# Variants of an antibody Fv against a Bacillus abortive phage infection protein

The target was the abortive phage infection protein from Bacillus (residues unprefixed): MDKELANTILDQLKNGEIKEYVVTKDVFYTFREVVVNREDFKHFIGNAQRGGQVIYTYSETPRS

The starting Fv (heavy chain H: and light chain L:, each numbered sequentially) was: VH: EVQLVESGAEVKKPGSSVKVSCKASGDTFSGYEFSWVRQAPGQGLEWMGGIFTFLDLANYAQKFQGRVTITADESTSTAYMELSSLRSEDTAVYYCARAENDDDFDSDRNFALDVWGQGTTVTVSS VL: QSALTQPASVSGSLGQSVTISCTGSSSDVTPNMDVSWYQQHPGKAPNLMIYDDKRASGVSNRFSGSKSGNTASLTISGLQAEDEADYYCSSITVKGNIVFGGGTKLTVL

Structure prediction before any mutation:
């Protein structure tokens, strides 16, 4: 995974083209780095899953 | 209620290694990020690295890359930090700390260290 | 050199207010990143006081945090003798590393 792909996925989450994206261990830090550098980063919610995955979703209401 | 209990003080010779344990009690260990922070006498706080326990994924400060190994054992709710090739400047108090977690861990909020161990004094002398 | 710069010391008289600054490098810490504040008394572990604009559980409302541009501030009003301690700011880098400022010793006069 590269940063360009990660941004494309985040845009797809934001515009509703996808509802969820599963991030695995091997791409986690690359994906996180892209998220925290976006202006809309507080709209993206990562949910830790048993078995070593994170499911990302987009919320219209940002974290405060 | 979470408490972090670290292993006892250590006196080490230069060139050896030290392994400090951090046992979490009173809450779940899984789903949290744990950090190791050291403080040399009269000096400030220095982050060494941390581990996301649910991913078994460690991250290290560049200064310690290659000398530090951070691991976690979910079955005993214990995190470990091992520092190798010890030198006198490694004499410090070593803290473990847990990041605050409100189920969102990908943001700026998951780095706030809300629970700290009591600290482990490691003295490196010949 | 730390990515977060704090004054080495500040002082204030009992009952007054003090402000401790924390200035970040734009290359390592973005304006989007929250800043946390820790209090440390001698021989004790640090205690989380402020994360972003919120007080940690049990922290007096005399402590408040704010941020403007790349500078965060901790304000302590109504200074008390027990506020004499070391104070550290902290943030996370774009690479996911936690960083601390150099620390500020608060002396209550």
């Amino acid at each position: 995974m590269d940063k360009e792909l990660a941004n494309t996925i985040l845009d797809q989450l934001k515009n509703g083209e996808i509802k969820e994206y599963v991030v695995t261990k091997d791409v986690f830090y690359t994906f996180r780095e892209v998220v925290v550098n976006r202006e809309d980063f507080k709209h993206f919610i990562g949910n830790a899953q048993r078995g070593g995955q994170v499911i990302y979703t987009y919320s219209e209401t940002p974290r405060s | 209620e979470v408490q972090l209990v670290e292993s006892g003080a250590e006196v080490k010779k230069p060139g050896s290694s030290v392994k400090v344990s951090c046992k979490a009690s009173g809450d779940t260990f899984s789903g949290y990020e744990f950090s190791w922070v050291r403080q040399a006498p009269g000096q400030g706080l220095e982050w060494m690295g941390g581990i996301f326990t649910f991913l078994d994924l460690a991250n290290y400060a560049q200064k310690f890359q290659g000398r530090v190994t951070i691991t976690a054992d979910e079955s005993t709710s214990t995190a470990y930090m091992e520092l190798s090739s010890l030198r006198s400047e490694d004499t410090a108090v070593y803290y473990c700390a847990r990041a605050e977690n409100d189920d969102d861990f990908d943001s700026d909020r998951n780095f706030a260290l809300d629970v700290w161990g009591q600290g482990t004094t490691v003295t490196v002398s010949s | 050199q730390s990515a977060l710069t704090q004054p080495a010391s500040v002082s204030g008289s009992l009952g007054q207010s003090v402000t401790i600054s924390c200035t970040g490098s734009s290359s390592d810490v973005t304006p989007n990143m929250d800043v946390s504040w820790y209090q440390q008394h001698p021989g004790k572990a640090p205690n989380l006081m402020i994360y972003d604009d919120k007080r940690a559980s049990g922290v007096s409302n005399r402590f408040s945090g704010s941020k403007s541009g790349n500078t965060a501030s901790l304000t302590i009003s109504g200074l008390q003798a027990e506020d004499e301690a070391d104070y550290y700011c902290s943030s996370i880098t774009v690479k996911g590393n936690i960083v601390f400022g150099g620390g500020t010793k608060l002396t209550v006069l």

All structures and outcomes below were predicted by computation, and none was measured in an experiment.

## H:D56Y + H:A58Y + H:D106Q

In the H:D56Y + H:A58Y + H:D106Q mutant, predicted recognition of the target was poorer than in the starting design, which remained the incumbent, or best design so far. The changes put two large rings into CDR-H2 and removed a negative charge from each of CDR-H2 and CDR-H3. Neither design could be placed reliably on the target, so contacts did not explain the loss, and no single change could be blamed.

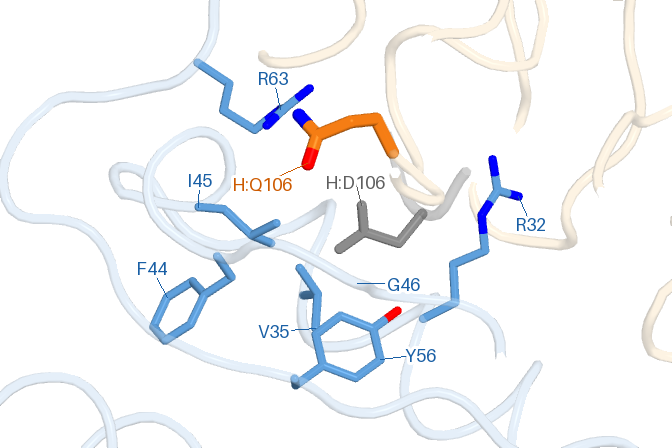
H:D106Q, with the old side chain in gray, the new one in orange and target residues, including R32, I45 and Y56, in blue. In every panel, a dashed line is a polar contact in that particular model; the description keeps to bonds found in a majority of the models.

## H:F54H + H:L57H + H:D106N

The binder with H:F54H + H:L57H + H:D106N was expected to bind less avidly than the incumbent. Two hydrophobic CDR-H2 residues became polar histidines, and a CDR-H3 acid became its amide. Reduced hydrophobicity may have mattered, but the pose was uncertain and the three effects could not be separated.

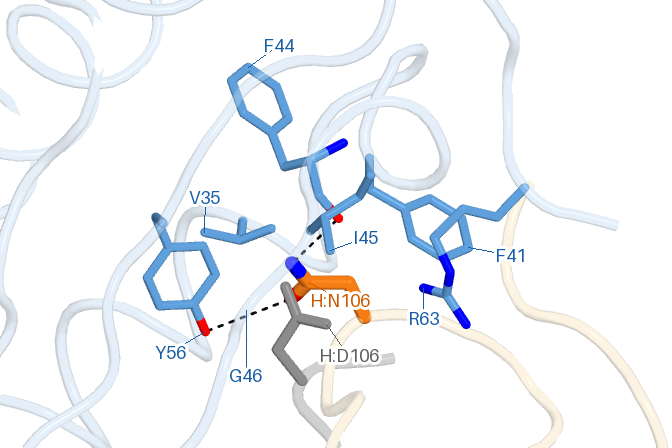
H:D106N with target residues F41, F44, I45 and R63.

## H:D108Y

As for H:D108Y, it left predicted binding essentially unchanged. Exchanging a small acid for an aromatic ring in CDR-H3 did not settle the binding geometry, and the change was not kept.

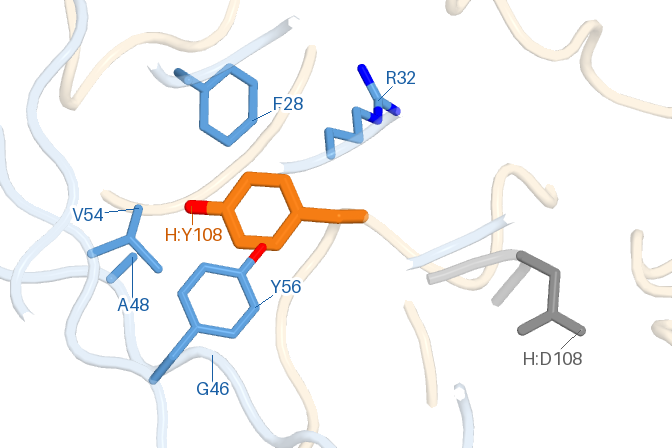
H:D108Y near target F28, R32 and Y56, with the old binder laid onto the new pose.

## H:D106I

The computed outcome of H:D106I was no real change in binding, and the pose stayed uncertain. This CDR-H3 aspartate therefore seemed dispensable in the starting design, suggesting that loss of its charge alone did not explain the two poorer triple mutants.

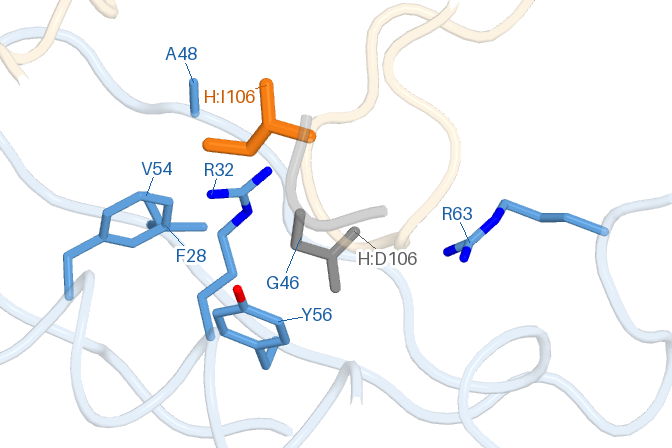
H:D106I with target residues F28, R32, V54 and Y56.

## H:S107Q

In the H:S107Q mutant, modelled recognition of the target was intact but no better. Glutamine offered a longer reach for hydrogen bonding from CDR-H3 than serine, but no dependable partner could be assigned to either residue.

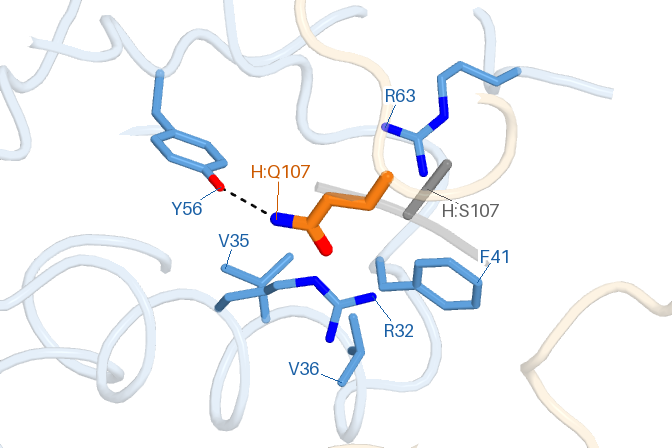
H:S107Q with target residues R32, V36 and F41.

## H:A58I

The binder with H:A58I was predicted to bind about as avidly as the incumbent. The CDR-H2 alanine had no reliable placement, and the larger isoleucine only grazed Y29. Such a marginal contact probably buried too little surface to matter, and alanine was retained.

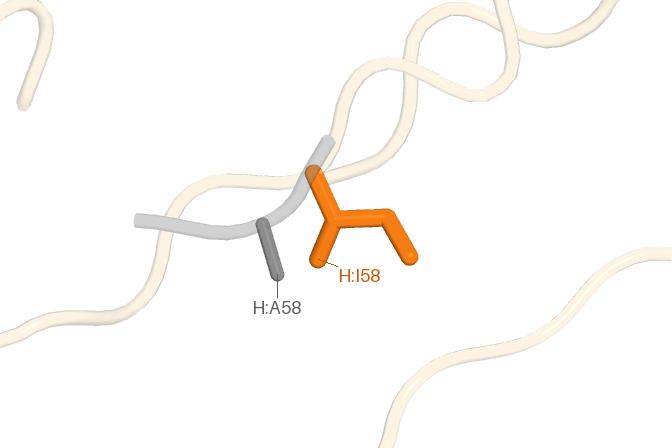
H:A58I, with no target residue near enough to be drawn.

## H:L55D

Turning to H:L55D, this change weakened predicted binding. Neither the leucine nor the aspartate could be positioned with confidence, so no lost contact could be named. One possibility was that this part of CDR-H2 met a nonpolar surface, where a carboxylate would shed water without finding a compensating partner.

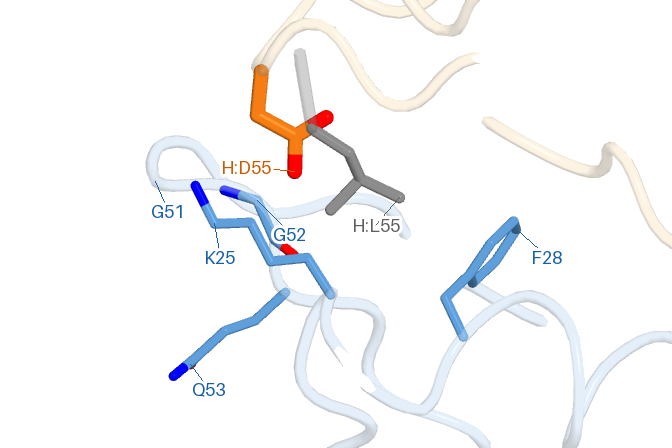
H:L55D with target residues K25, F28 and G52.

## H:D104N

The outcome of H:D104N was no appreciable change in predicted binding. The CDR-H3 aspartate had no trustworthy contacts, whereas the asparagine formed a hydrogen bond to N47. Amides pair readily because each can donate and accept, but this bond brought no evident advantage, and the starting design stayed the incumbent.

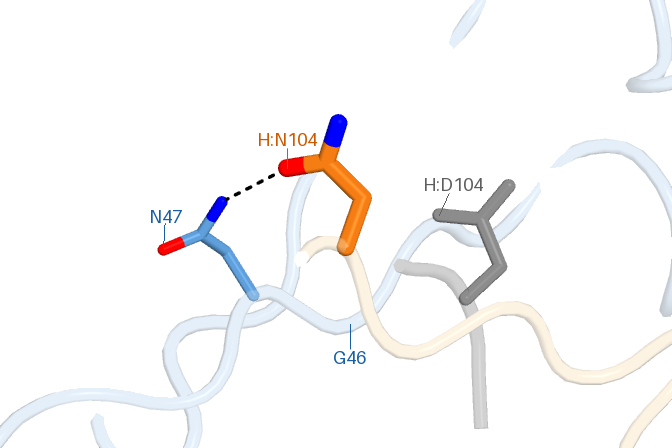
H:D104N near target G46 and N47, with the old binder superimposed on the new pose.

## H:F54I

In the H:F54I mutant, predicted recognition of the target was far better. With phenylalanine at this CDR-H2 position the pose had been unresolved, while isoleucine packed against A48 and R50. A compact, branched side chain plausibly fitted the alanine methyl group and the aliphatic stem of the arginine better than a broad ring did. The poorer mutant containing H:F54H was compatible with this reading, although it did not test it in isolation. H:F54I was carried forward as the new incumbent.

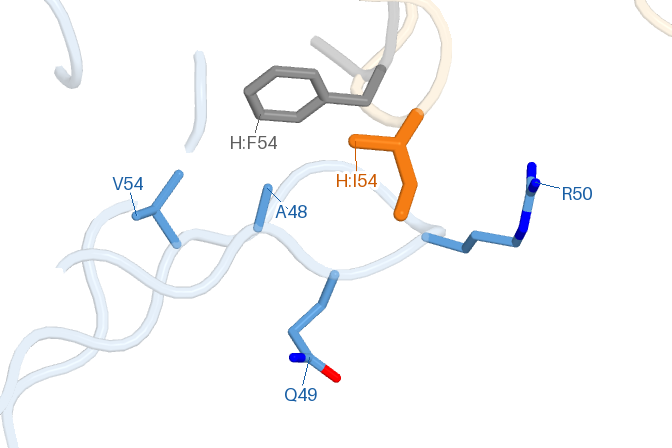
H:F54I with target residues A48, Q49, R50 and V54.

## H:N59D + L:M33L + L:G96E

The binder with H:N59D + L:M33L + L:G96E was expected to bind far less avidly than the incumbent. In CDR-H2, H:D59 lay against Y29 as the asparagine had. In CDR-L1, L:M33 had rested on V36, and in CDR-L3, L:G96 had brushed Y29 and R32, but neither replacement held a consistent contact.

Elsewhere, H:I54 left A48, H:F105 lost its main-chain hydrogen bond with G46, and H:D106 came away from R63. New contacts, including a salt bridge from H:E33 to R32, did not compensate. The added negative charges, the shorter reach of leucine or the loss of a flexible glycine could each have disturbed the fit.

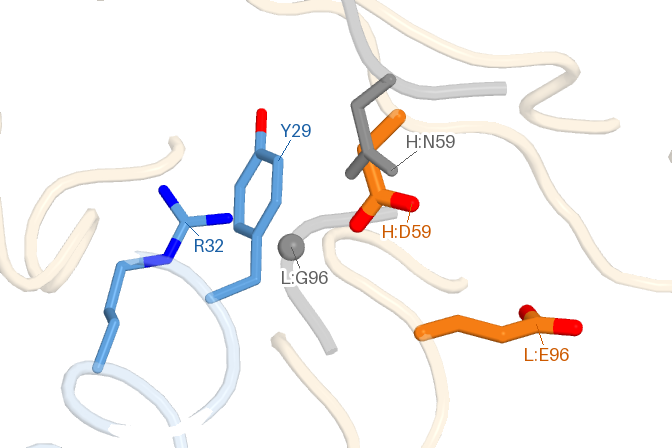
H:N59D and L:G96E with target residues Y29 and R32.

## H:R109D

As for H:R109D, it made little difference to predicted binding. The CDR-H3 arginine had no stable partner, and the aspartate formed a salt bridge with R63. Meanwhile, the backbone of H:S107 lost its hydrogen bond to R32. The two effects may have cancelled, and the incumbent stood.

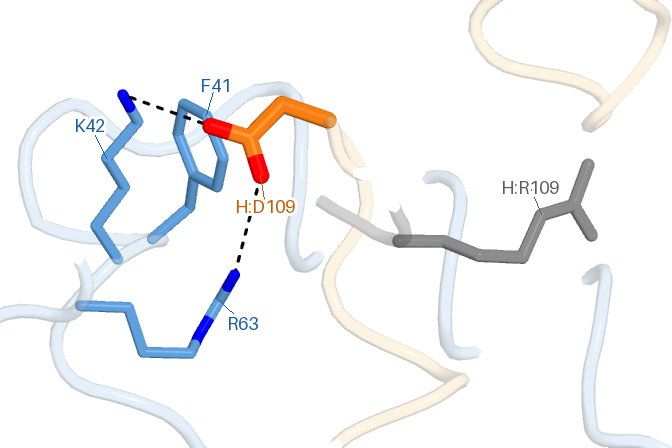
H:R109D near target F41, K42 and R63, with the old binder laid onto the new pose.

## H:F105R

The predicted outcome of H:F105R was a loss of binding. In CDR-H3, the phenylalanine had packed against F28, G46 and A48 and shared a main-chain hydrogen bond with G46. Arginine only skimmed G46 and N47. The contacts of H:D56 with K25, H:D108 with F41 and L:M33 with V36 also disappeared, although others formed, such as H:S107 with F28. A positive charge was probably ill suited to this largely nonpolar patch.

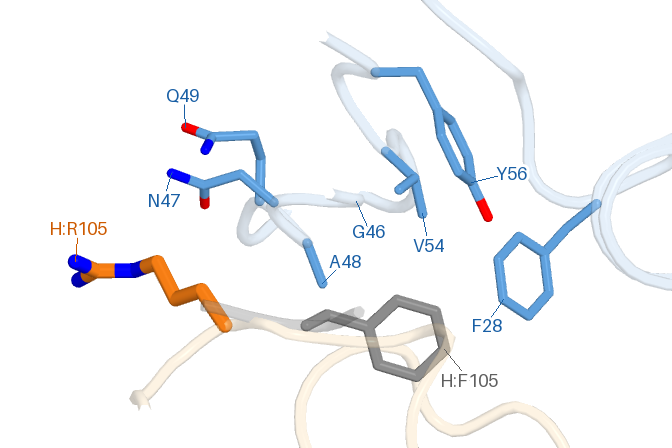
H:F105R with target residues F28, G46, N47 and A48.

## H:D108V

In the H:D108V mutant, computed recognition of the target was about the same. Valine preserved the packing against F41 but gave up the aspartate's salt bridge with R63, while H:F105 gained a contact with V54. As with H:D108Y, the acid appeared replaceable, but the incumbent was not displaced.

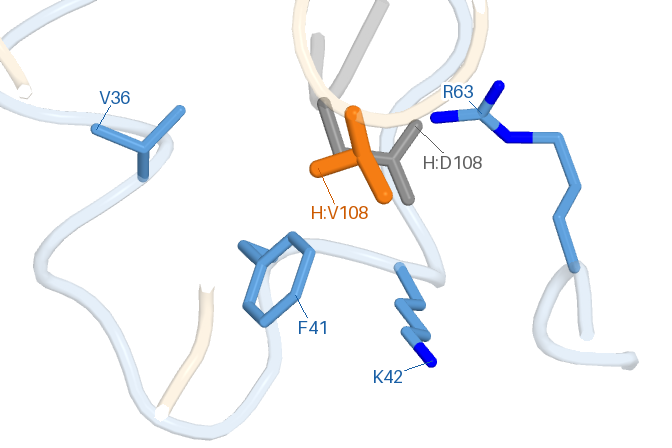
H:D108V with target residues V36, F41, K42 and R63.

## H:L57F

The binder with H:L57F was predicted to bind less avidly than the incumbent. The CDR-H2 leucine had touched both F28 and Y29. Phenylalanine kept only Y29, adding a hydrogen bond to it from the binder's backbone. The backbones of H:L55 and H:D56 lost their bonds to K25, and H:L55 moved from A48 to F28. The larger ring seemed to unseat the loop, at a cost that new contacts from H:E33 and H:F111 to R32 did not repay.

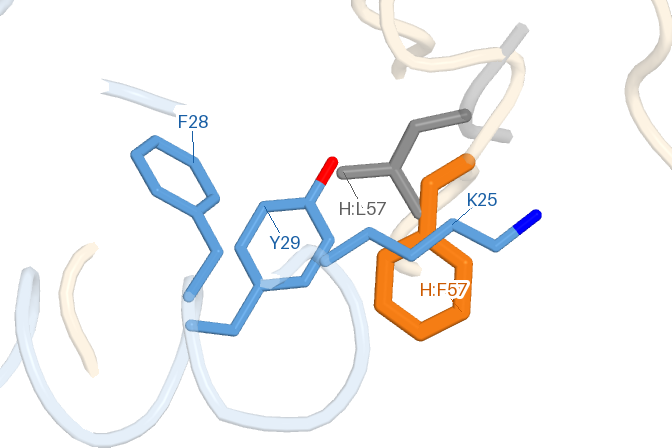
H:L57F with target residues K25, F28 and Y29.

## H:F105Y

Turning to H:F105Y, this change scarcely altered predicted binding and was not adopted. Tyrosine made only glancing contact with G46, N47 and A48, in place of the phenylalanine's close packing and main-chain bond. The contacts did not explain this tolerance. It did suggest that the penalty for H:F105R owed more to charge or lost aromatic character than to those particular contacts.

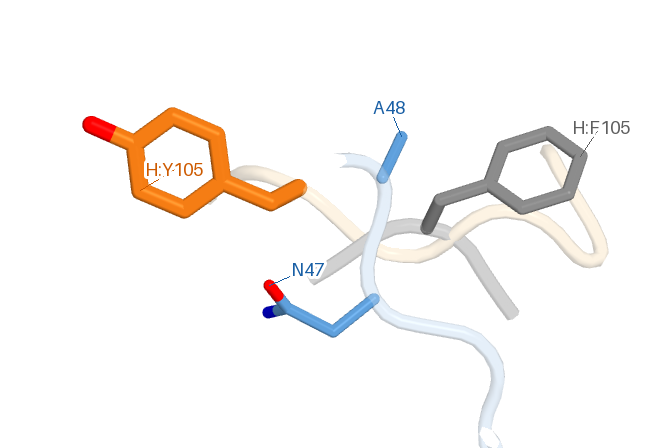
H:F105Y near target N47 and A48, with the old binder superimposed on the new pose.

## H:D104E

The modelled outcome of H:D104E was no real change in binding. Both acids lay against I45, so the extra methylene group brought no new partner. Together with H:D104N, this pointed to a position tolerant of modest differences in length and charge, and aspartate was retained.

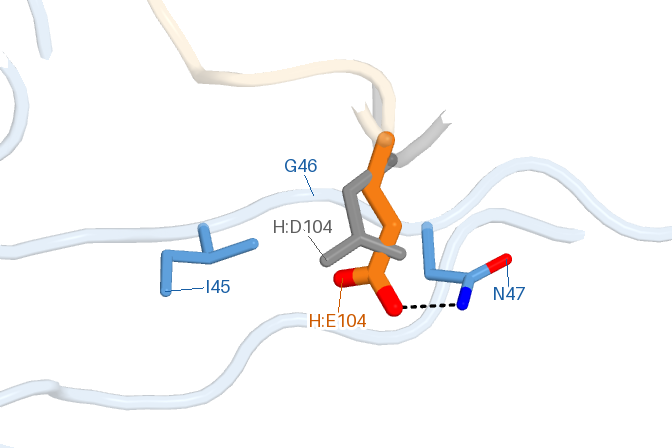
H:D104E with target residues I45, G46 and N47.

## H:E100R + H:D108V + H:R109D

In the H:E100R + H:D108V + H:R109D mutant, predicted recognition of the target was better. The three CDR-H3 changes came with a shift in pose. H:E100 had lacked a lasting contact, whereas H:R100 hydrogen-bonded to the backbone of S64. Position H:108 left F41 and R63, and as valine it packed against F28, G46 and A48, with its backbone bonded to R32 and to the main chain of G46. It thus took over the site formerly held by H:F105.

H:D109, replacing an unengaged arginine, formed a salt bridge with R32, a hydrogen bond to Y56 and a backbone hydrogen bond to R63. Elsewhere, H:E33 paired with R32 and H:F52 met Y29 and R32, while H:I54 lost A48, H:D56 lost K25 and H:F105 lost F28.

H:D108V and H:R109D had each been neutral alone, so the gain presumably required either H:E100R, which was never tested singly, or cooperation among the changes. All three joined H:F54I in the new incumbent.

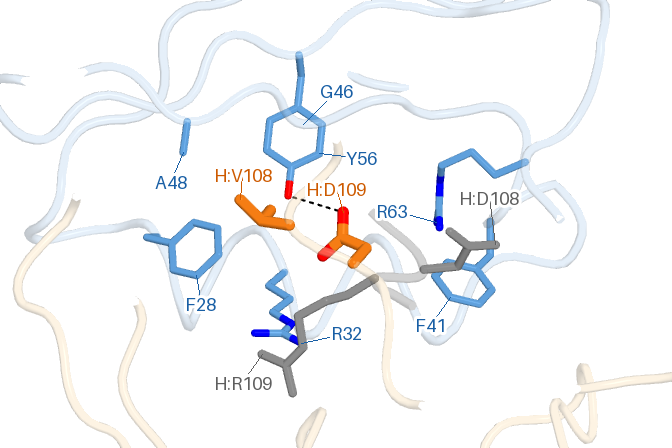
H:D108V and H:R109D near target F28, R32, G46, Y56 and R63, with the old binder laid onto the new pose.

## H:F52I

The binder with H:F52I was expected to bind more avidly than the incumbent. The CDR-H2 phenylalanine had contacted F28, Y29 and R32, and isoleucine kept only F28. However, H:I54 regained A48 and H:S107 came to rest on R63. The backbone bond from H:V108 to R32 and a salt bridge from L:D52 to K42 were lost. The smaller side chain may have let neighbouring residues seat more closely, although the mixed contact changes left this uncertain. The change was kept.

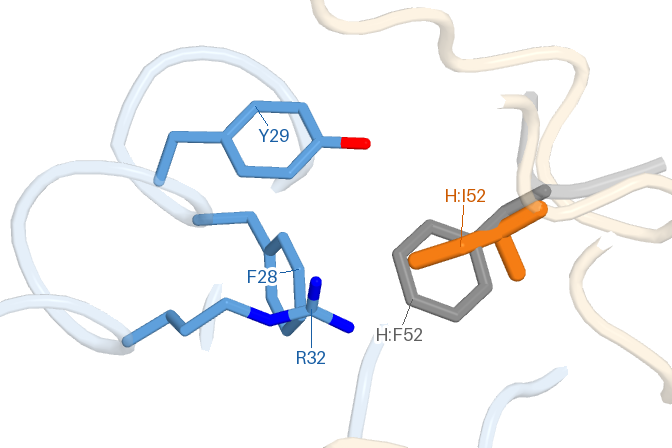
H:F52I with target residues F28, Y29 and R32.

## H:F52I + H:F54I + H:E100R + H:D108V + H:R109D

The best design overall combined these five changes. It was predicted to bind far better than the starting Fv, and its interface was modelled with confidence.

Its sequence was: VH: EVQLVESGAEVKKPGSSVKVSCKASGDTFSGYEFSWVRQAPGQGLEWMGGIITILDLANYAQKFQGRVTITADESTSTAYMELSSLRSEDTAVYYCARARNDDDFDSVDNFALDVWGQGTTVTVSS VL: QSALTQPASVSGSLGQSVTISCTGSSSDVTPNMDVSWYQQHPGKAPNLMIYDDKRASGVSNRFSGSKSGNTASLTISGLQAEDEADYYCSSITVKGNIVFGGGTKLTVL

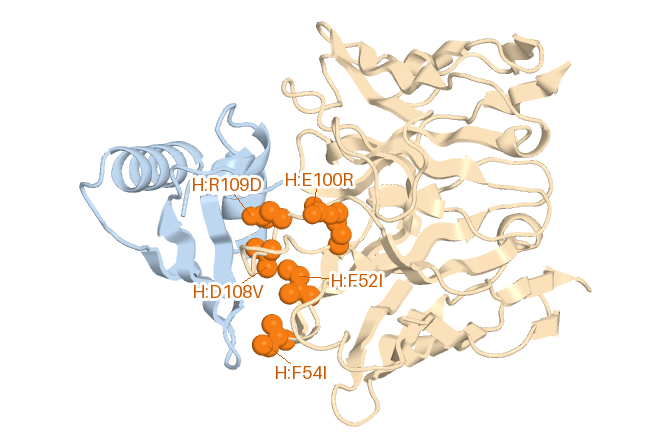
The whole final complex, with the target in pale blue, the binder in pale orange and side chains that differ from the start as orange spheres.

In CDR-H2, the predictions favored aliphatic side chains. H:I52 and H:L57 covered the target helix at F28, with H:L57 and H:N59 on Y29, while H:I54 and H:L55 lay along the strands and turn from A48 to V54. Isoleucine was preferred to phenylalanine at H:52 and especially at H:54, as leucine was at H:57.

In CDR-H3, the favored arrangement placed a small hydrophobic residue, H:V108, against F28, with its main chain bonded to G46. Beside it, the acid H:D109 engaged R32 and Y56, and H:R100 reached the backbone of S64. These three were supported only as a set. The aromatic H:F105 lay on I45, S59 and R63, and H:F111 on R32, V36 and F41.

Around this core, the model paired H:E33 with R32, H:E74 with R50, L:D34 with K42 and L:K95 with the target's E33, while L:T30 and L:I92 packed against V36. None of these binder positions was varied, so their individual worth remained unknown.

The predictions disfavored an acid at H:55, arginine at H:105 in the earlier pose, phenylalanine at H:52, H:54 or H:57, and the combination H:N59D + L:M33L + L:G96E. A new salt bridge or hydrogen bond was by itself a poor guide, since such bonds also appeared in neutral and poorer mutants. Overall, the predictions favored hydrophobic side chains sized to fit the surface around F28 and A48, with complementary charges at its edge.